# Fitting a nanobody to a DUF177 protein from Winkia

On the DUF177 domain-containing protein from Winkia, the nanobody covers a proline-rich, largely hydrophobic loop, the acidic end of the helix leading into it, and a neighboring strand. Every structure and outcome described here is computed, and none comes from a measurement.

Target sequence: MSTDFEDGLNVSLRELPTQVGSTIGIDLSVSVPEDLGTEVLKVPQEPNLELAVRLTALEDGILAHVEGDTRVTGECSRCLDPVTLDVSIDADQMFFYEDHLKKLVAEGDEEAASMPTVGADEVALDEVVRDAIIADLPFAPLCKPECPGLCPECGIRLADNPGHEHQNVDPRWASLAALKDKLESE

Starting nanobody: QVQLVESGGGSVQAGGSLRLSCAASGSTSGIVNMGWYRQAPGKQRELVAAINTDGETRYADFVKGRFTISRDNAKNTVYLQMNSLKPEDTAVYYCKAIVLVTTRGNRIQSYWGQGTQVTVSS

Structure prediction before any mutation:
Amino acid sequence: MSTDFEDGLNVSLRELPTQVGSTIGIDLSVSVPEDLGTEVLKVPQEPNLELAVRLTALEDGILAHVEGDTRVTGECSRCLDPVTLDVSIDADQMFFYEDHLKKLVAEGDEEAASMPTVGADEVALDEVVRDAIIADLPFAPLCKPECPGLCPECGIRLADNPGHEHQNVDPRWASLAALKDKLESE
Amino acid sequence: QVQLVESGGGSVQAGGSLRLSCAASGSTSGIVNMGWYRQAPGKQRELVAAINTDGETRYADFVKGRFTISRDNAKNTVYLQMNSLKPEDTAVYYCKAIVLVTTRGNRIQSYWGQGTQVTVSS
């Protein structure tokens, strides 16, 4: 099982003219790696991730715009029901030519060393796609914003059982309650 | 259909403090996360801090305990307390809300504020 996109998100610049402002569009269909998402919300491995990419030539590098739609699955954090959430991908990423970044580093810009770079006639979209998917995911997924969750006593789903109540004390505490009442009556 | 309004930005000397506020209005019952991002000139927008409706928080590594996000659920407002500010913290700070929409299946939508400028001079 692969945990990365491998070469699926390496996009060739071969057809992009070098004139500033030149643009190409590319449609990608890529296999979804294992564990794409967060600990609690994952993109299913099927179907493939379908992306529309637009590359624009700039003076200092390449601007990539990525659009797509996918879904993530997990469990509701309150009621444990299965959850599927539709996620839109709409992101931009600048990739810099290596000699431009060397100039910035030489000028004291320490963060330039970590900026995305244009590779050998390609750009790698792995990070921007992962970040775009993860950036909008909630920490604790919900099946609906106001999910009432489970009954703390018996665990039934409160959304399906309006007005649910318990008339009996938890058996673990019934003997303590009786003892307490007996002690206070004297 | 969520509107976000940031406030509290401004100029401060290094070592100083600012408190940012973001008030959400409109269809706010679907908000499941809110947070702060920042963008310095020529840089990518980056996460600063986020908080969900249960009060669980996340912080970027560069925060290093200097910033605290909090939420007033009654007012649908989140705050970013920024202490020990450094010139590197100079940026436009944006509020973001993540909304779960259930009208045609479950969808995640995000909304951004207009941003508030924070400037830290040495």
């Amino acid at each position: 099982m692969s945990t990365d996109f491998e070469d699926g998100l390496n996009v060739s610049l071969r057809e992009l003219p070098t004139q500033v402002g030149s643009t190409i569009g590319i449609d990608l269909s890529v296999s979804v790696p294992e564990d794409l998402g967060t600990e609690v919300l994952k993109v299913p491995q099927e179907p493939n991730l379908e992306l529309a990419v637009r590359l624009t030539a700039l003076e200092d590098g390449i601007l990539a715009h990525v659009e797509g739609d996918t879904r993530v699955t997990g469990e509701c954090s309150r009621c444990l029901d299965p959850v599927t959430l539709d996620v839109s991908i709409d992101a931009d990423q600048m990739f810099f030519y290596e000699d431009h970044l060397k100039k910035l580093v030489a000028e004291g810009d320490e963060e330039a060393a970590s900026m995305p770079t244009v590779g050998a006639d390609e750009v790698a979209l792995d990070e921007v796609v992962r970040d775009a998917i993860i950036a909008d995911l909630p920490f604790a997924p919900l099946c609906k914003p106001e999910c009432p969750g489970l009954c703390p006593e018996c665990g039934i789903r409160l959304a399906d059982n309006p007005g649910h109540e318990h008339q009996n004390v938890d058996p673990r505490w019934a003997s303590l309650a009786a003892l307490k009442d007996k002690l206070e009556s004297e | 259909q969520v509107q976000l309004v940031e406030s509290g930005g401004g100029s401060v000397q290094a070592g100083g403090s600012l408190r940012l506020s973001c008030a959400a209005s409109g269809s706010t019952s679907g908000i499941v996360n809110m947070g702060w991002y920042r963008q310095a000139p020529g840089k990518q927008r980056e996460l600063v801090a986020a908080i969900n409706t249960d009060g669980e928080t996340r912080y970027a590594d560069f925060v290093k305990g200097r910033f605290t996000i909090s939420r007033d659920n009654a007012k649908n407002t989140v705050y970013l307390q920024m202490n020990s500010l450094k010139p590197e913290d100079t940026a436009v700070y944006y509020c973001k809300a993540i909304v779960l929409v259930t009208t045609r299946g479950n969808r995640i939508q995000s909304y951004w504020g207009q941003g508030t400028q924070v400037t830290v001079s040495s």

Numbering runs sequentially along each chain and follows no antibody scheme. At the start, the binder's CDR2 gathers around target Phe139 and reaches target Arg78, while CDR1 touches target Pro138. CDR3 pairs with the target strand at Asp86 and also meets the target's Asp136 and its loop from Leu142 to Pro145. Each variant makes one replacement in the current lead, the best design so far, and is compared with it.

## CDR2 at target Phe139 and Arg78

The prediction for isoleucine in place of Arg58 is that binding is up. Both side chains lie against target Phe139, but a branched hydrocarbon is probably a better partner for the ring than a flexible, charged arginine. Nearby, binder Asn33 gains contact with Phe139, and binder Ile98 trades target Asp136 for Pro138. This variant becomes the current lead.

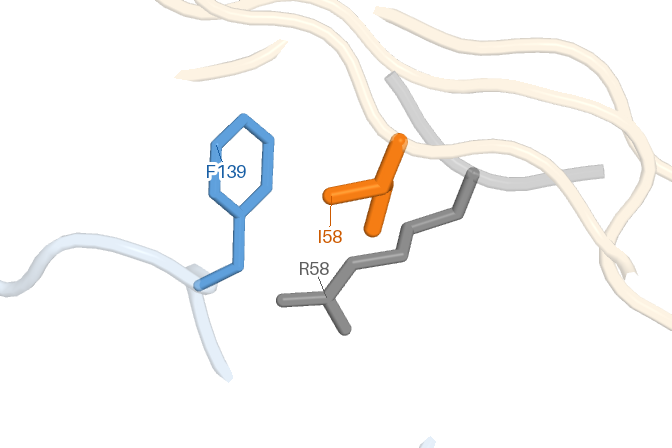
Isoleucine in place of Arg58 beside target Phe139, with the old side chain gray, the new one orange and the target residue blue. Dashes in these pictures mark polar contacts in a single prediction; only those that persist from model to model count as bonds in the text.

With leucine in place of Asp54, predicted binding goes down. This CDR2 aspartate forms a salt bridge with target Arg78, whereas leucine can only rest against it. Binder Thr53 also loses its hydrogen bond to Arg78, and binder Val32 and Leu100 come away from target Leu142. The charge pair seems to help seat the loops, and Asp54 stays.

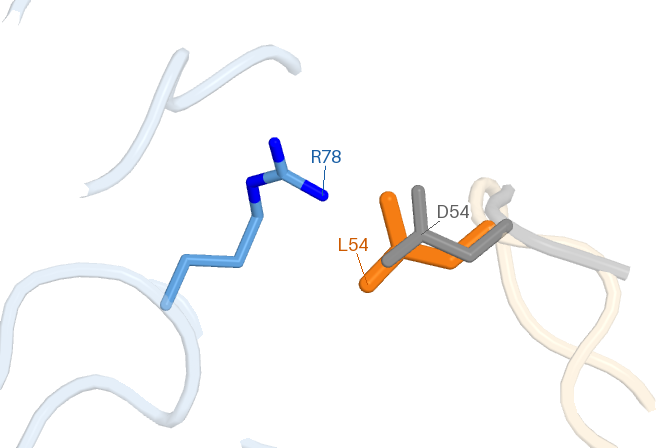
Leucine in place of Asp54, with target Arg78.

## Around the target's proline-rich loop

Against the current lead, arginine in place of Gly30 is predicted to make a much poorer binder. The CDR1 glycine only grazes target Pro145, and the variant has no reliable modelled pose, so contacts cannot explain the loss. The loop may need glycine's backbone freedom, or may lack room for a long, charged side chain.

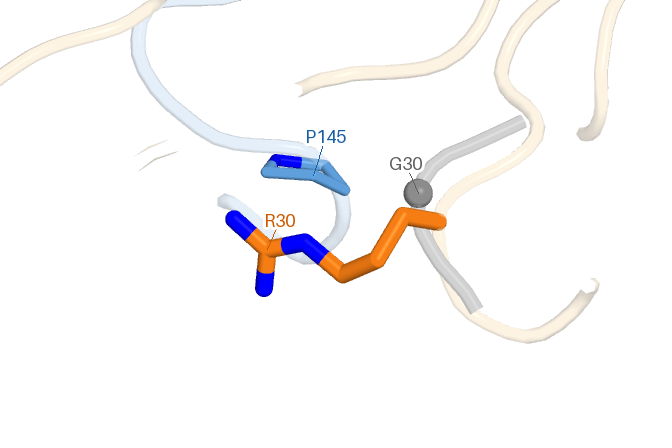
Arginine in place of Gly30 near target Pro145, with the variant laid onto the earlier design's pose.

For alanine in place of Ile58, the computed call is that binding is sharply down. Isoleucine in this CDR2 position presses on target Phe139, and with alanine the nanobody can no longer be placed with confidence. A lone methyl group is probably too short to cover the ring, which suggests that the position needs reach as well as nonpolar character.

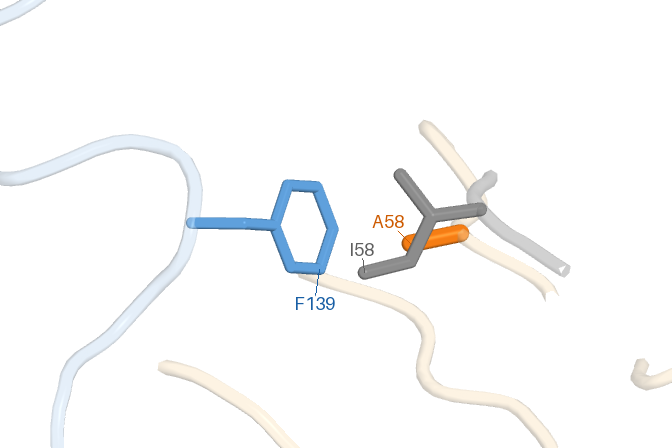
Alanine in place of Ile58, with target Phe139.

With phenylalanine in place of Ile108, modelled binding falls steeply. This CDR3 isoleucine sits among target Leu85, Asp136 and Pro138, while its backbone hydrogen-bonds to that of target Asp86. The variant yields no trustworthy pose. Although both residues are hydrophobic, a broad, rigid ring may not fit where the smaller branched chain does.

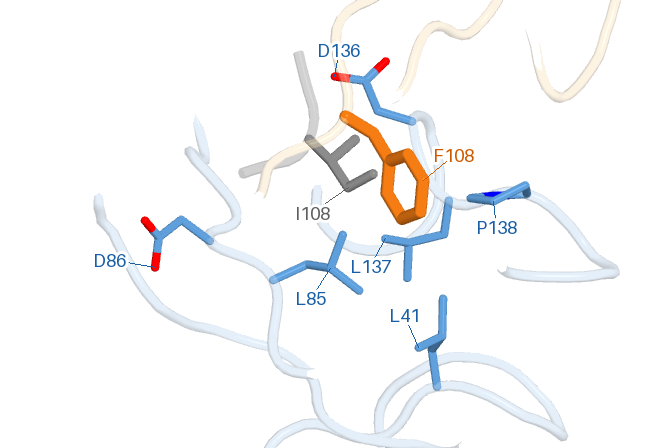
Phenylalanine in place of Ile108, among target Leu41, Leu85, Asp86, Asp136, Leu137 and Pro138.

Compared with the current lead, tyrosine in place of Glu56 is expected to leave a far weaker binder. The CDR2 glutamate lies against target Phe139, where an aromatic partner might seem natural, yet the variant's placement becomes uncertain. The added bulk or the lost negative charge could be responsible.

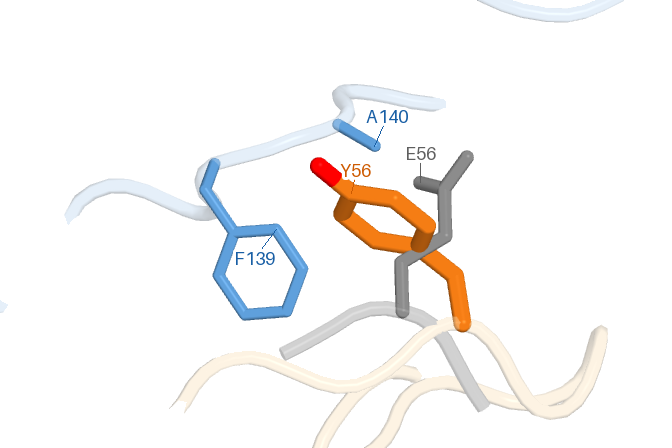
Tyrosine in place of Glu56, with target Phe139 and Ala140.

The prediction for glutamine in place of Asn33 is that binding is strongly up. In CDR1, asparagine already touches target Pro138 and Phe139. Glutamine keeps both contacts and adds a hydrogen bond to the backbone of Phe139. Its extra methylene probably brings the amide within bonding distance while remaining slim enough to fit. This variant, carrying Gln33 and Ile58, becomes the current lead.

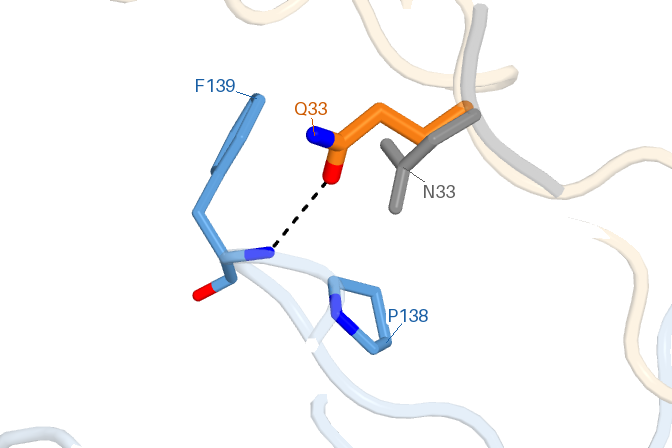
Glutamine in place of Asn33, with target Pro138 and Phe139.

## CDR3 and neighboring CDR1

With valine in place of Thr102, predicted binding stays about where it is. The CDR3 threonine leans on target Lys144, and the similarly shaped valine does so too while also touching target Pro145. The hydroxyl appears dispensable, and the added contact brings no clear benefit, so the lead keeps threonine.

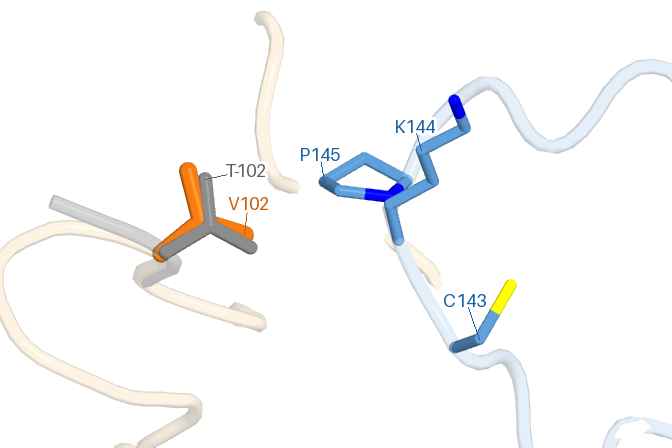
Valine in place of Thr102, with target Cys143, Lys144 and Pro145.

Against the current lead, tyrosine in place of Ser110 is predicted to give a much poorer binder. The CDR3 serine hydrogen-bonds to target Asp136. Tyrosine touches that aspartate without making the bond, and binder Ile108 loses its own contact with it. Both side chains carry a hydroxyl, but tyrosine probably holds it too far out to serve the same purpose.

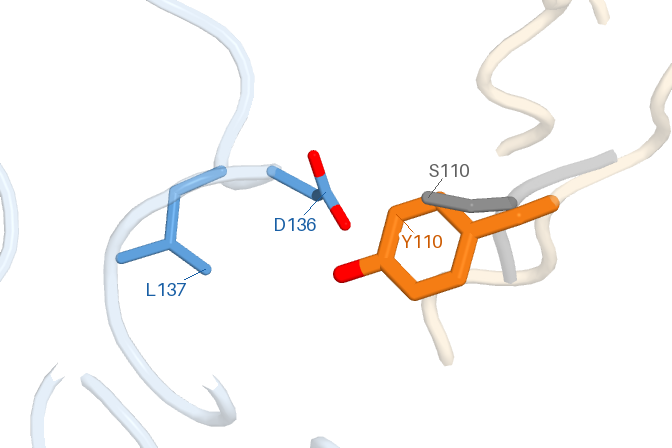
Tyrosine in place of Ser110, with target Asp136 and Leu137.

For isoleucine in place of Val32, the computed call is that binding is essentially flat. The CDR1 valine meets target Leu142 and Pro145, and isoleucine retains both while reaching target Pro138. There seems to be room for one more carbon but little to gain from it, and valine stays.

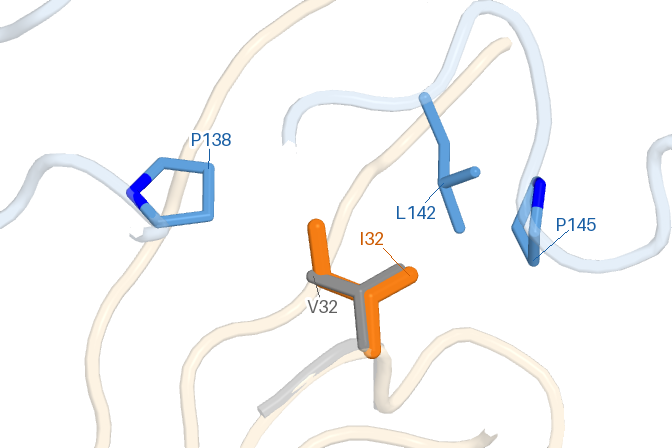
Isoleucine in place of Val32, with target Pro138, Leu142 and Pro145.

With asparagine in place of Gln109, modelled binding hardly moves. Neither amide makes a lasting contact with the target, even though the CDR3 residues on both sides do. Shortening a side chain that is not engaged plausibly costs little, and the lead is unchanged.

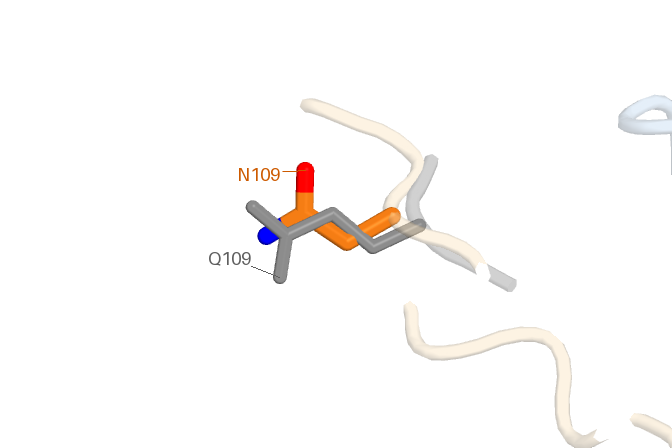
Asparagine in place of Gln109, with no target residue close enough to be drawn.

Relative to the current lead, lysine in place of Ile108 is expected to make a far weaker binder. Lysine still touches target Leu85 and Asp136, hydrogen-bonds to the backbones of target Asp86 and Asp136, and forms a salt bridge with the latter. Binder Gln44 also gains packing against target Gln93. However, position 108 loses target Pro138, binder Thr102 leaves target Lys144, and binder Asn106 gives up both target Leu85 and its backbone bond to Asp86. A new charge pair apparently cannot repay the disturbed packing and strand pairing.

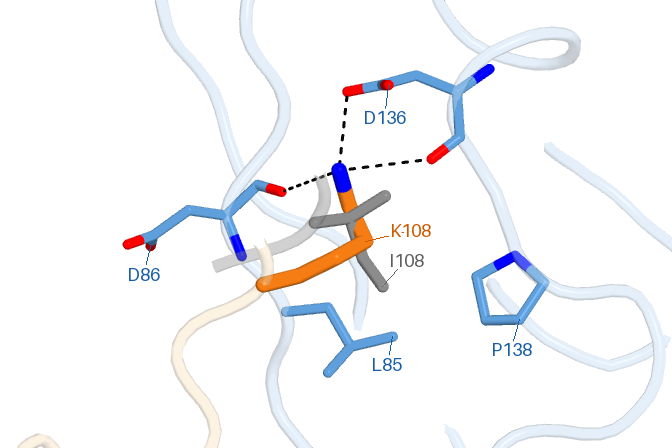
Lysine in place of Ile108, with target Leu85, Asp86, Asp136 and Pro138.

The prediction for serine in place of Leu100 is that binding is far down. The CDR3 leucine spans target Leu142, Lys144 and Pro145, while serine reaches only the proline. Binder Thr102 also parts from Lys144, and binder Asn106 loses target Leu85 and its hydrogen bond to the backbone of target Cys143. Leucine's nonpolar bulk seems to hold this whole stretch against the target.

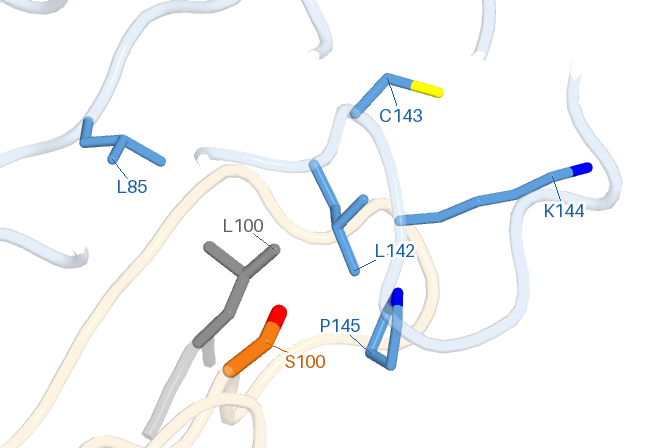
Serine in place of Leu100, with target Leu85, Leu142, Cys143, Lys144 and Pro145.

## The surfaces facing target Pro138 and Phe139

With arginine in place of Glu56, predicted binding goes down. Contact with target Phe139 survives, but the CDR2 neighbors Thr53 and Asp54 lose their hydrogen bond and salt bridge to target Arg78, and binder Leu100 slips off target Leu142. Arginine, like tyrosine, is larger than glutamate and lacks its negative charge, so either feature could be unsettling this region.

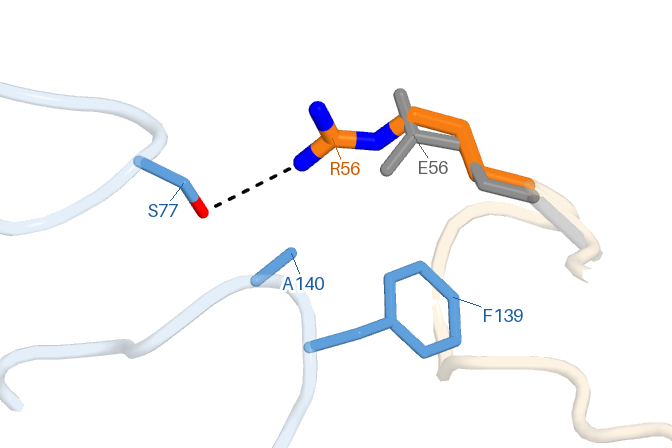
Arginine in place of Glu56, with target Ser77, Phe139 and Ala140.

Against the current lead, phenylalanine in place of Ile98 is predicted to leave a much poorer binder. The CDR3 isoleucine rests on target Pro138, while the ring also reaches target Leu85, Asp136 and Leu137, and the pose shifts. Binder Gln44 and Thr53 find new hydrogen bonds to the target backbone at Val128 and Pro145, respectively. Meanwhile, binder Val32 loses target Leu142, binder Lys43 loses target Glu111, and Thr53 loses target Arg78. The ring probably wins its extra contacts by pushing the nanobody out of a better fit.

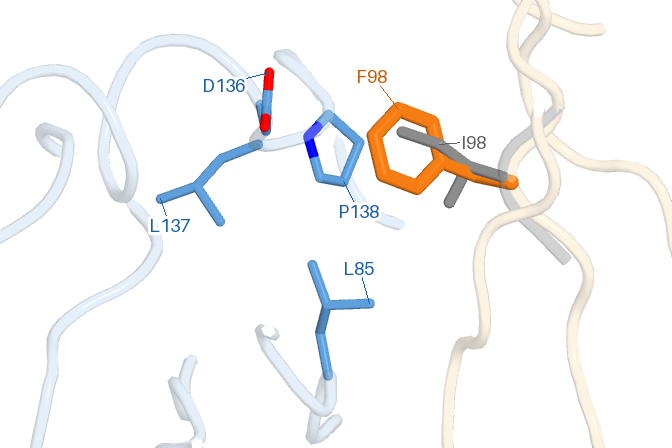
Phenylalanine in place of Ile98 among target Leu85, Asp136, Leu137 and Pro138, with the old binder laid onto the new pose.

For serine in place of Thr57, the computed call is that binding is roughly level. Either residue at this CDR2 position only brushes target Phe139, so threonine's extra methyl group probably contributes little. The replacement is not carried forward.

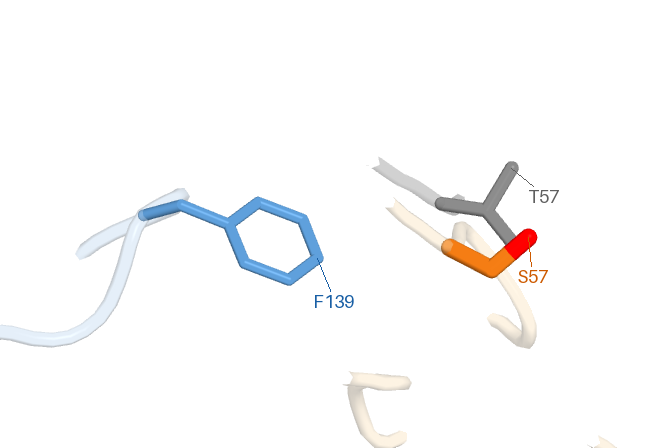
Serine in place of Thr57, with target Phe139.

With tyrosine in place of Val32, modelled binding drops sharply. Tyrosine keeps the CDR1 contacts with target Leu142 and Pro145, adds target Pro138, and hydrogen-bonds to the Leu142 backbone. The losses appear in the binder's CDR3, where Leu100 leaves target Leu142, Thr102 leaves target Lys144, and Asn106 no longer bonds to target Cys143. Since isoleucine is tolerated here, the much larger ring likely crowds the adjacent loop.

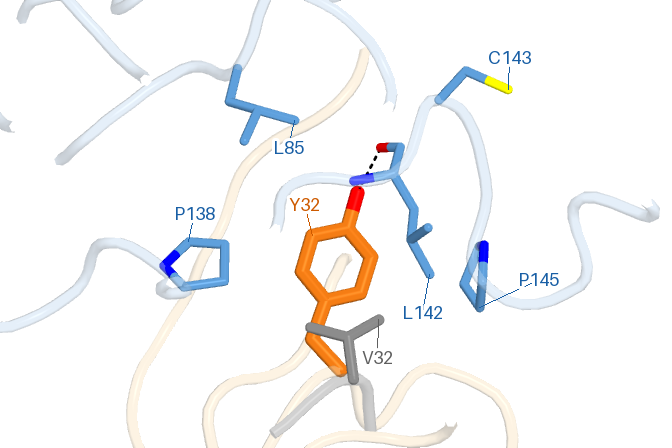
Tyrosine in place of Val32, with target Leu85, Pro138, Leu142, Cys143 and Pro145.

Compared with the current lead, phenylalanine in place of Gln33 is expected to give a far weaker binder. The CDR1 glutamine fits against target Pro138 and Phe139 and bonds to the latter's backbone, whereas the variant has no dependable pose. A phenyl ring cannot make that hydrogen bond and may also be too wide for the space.

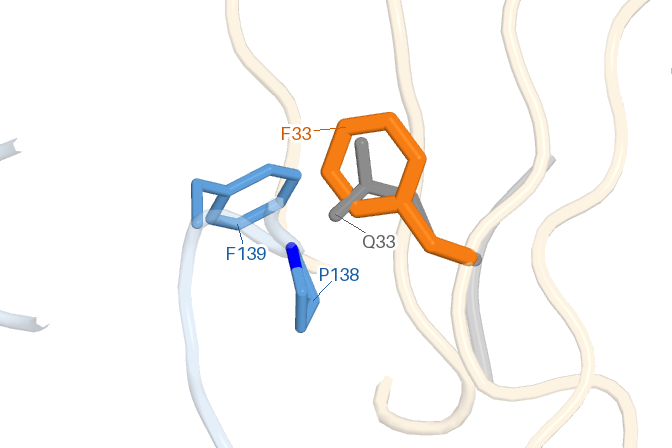
Phenylalanine in place of Gln33 beside target Pro138 and Phe139, with the variant laid onto the earlier design's pose.

## The interface as a whole

The best design overall carries isoleucine in place of Arg58 and glutamine in place of Asn33. It is predicted to bind far better than the starting nanobody, and its interface is modelled with confidence.

Final nanobody: QVQLVESGGGSVQAGGSLRLSCAASGSTSGIVQMGWYRQAPGKQRELVAAINTDGETIYADFVKGRFTISRDNAKNTVYLQMNSLKPEDTAVYYCKAIVLVTTRGNRIQSYWGQGTQVTVSS

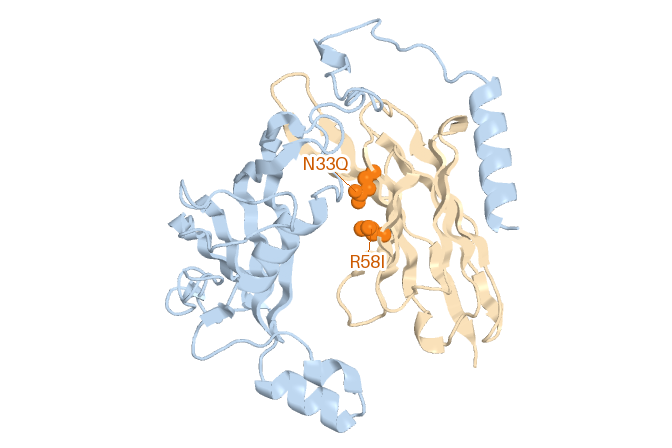
The whole final complex, with the target pale blue, the binder pale orange and the side chains that differ from the start as orange spheres.

The predictions favor a close fit around target Pro138 and Phe139. That means a branched hydrophobic side chain of sufficient length at binder position 58, and a slim amide that reaches the target backbone at position 33. In CDR3 they favor the aliphatic Ile98, Leu100 and Ile108, along with intact backbone pairing to target Asp86. Around this packing, they prefer an acid at binder position 54 facing target Arg78 and a small hydroxyl at position 110 facing target Asp136. They also favor keeping binder Gly30 and Glu56, for less clear reasons.

Conservative replacements at binder positions 32, 57, 102 and 109 make little predicted difference. The changes to avoid are shrinking Ile58 or Leu100, introducing positive charge at 30, 56 or 108, and placing aromatic rings at 32, 33, 56, 98, 108 or 110. On this surface, the predictions favor a new contact only when the contacts around it are largely preserved.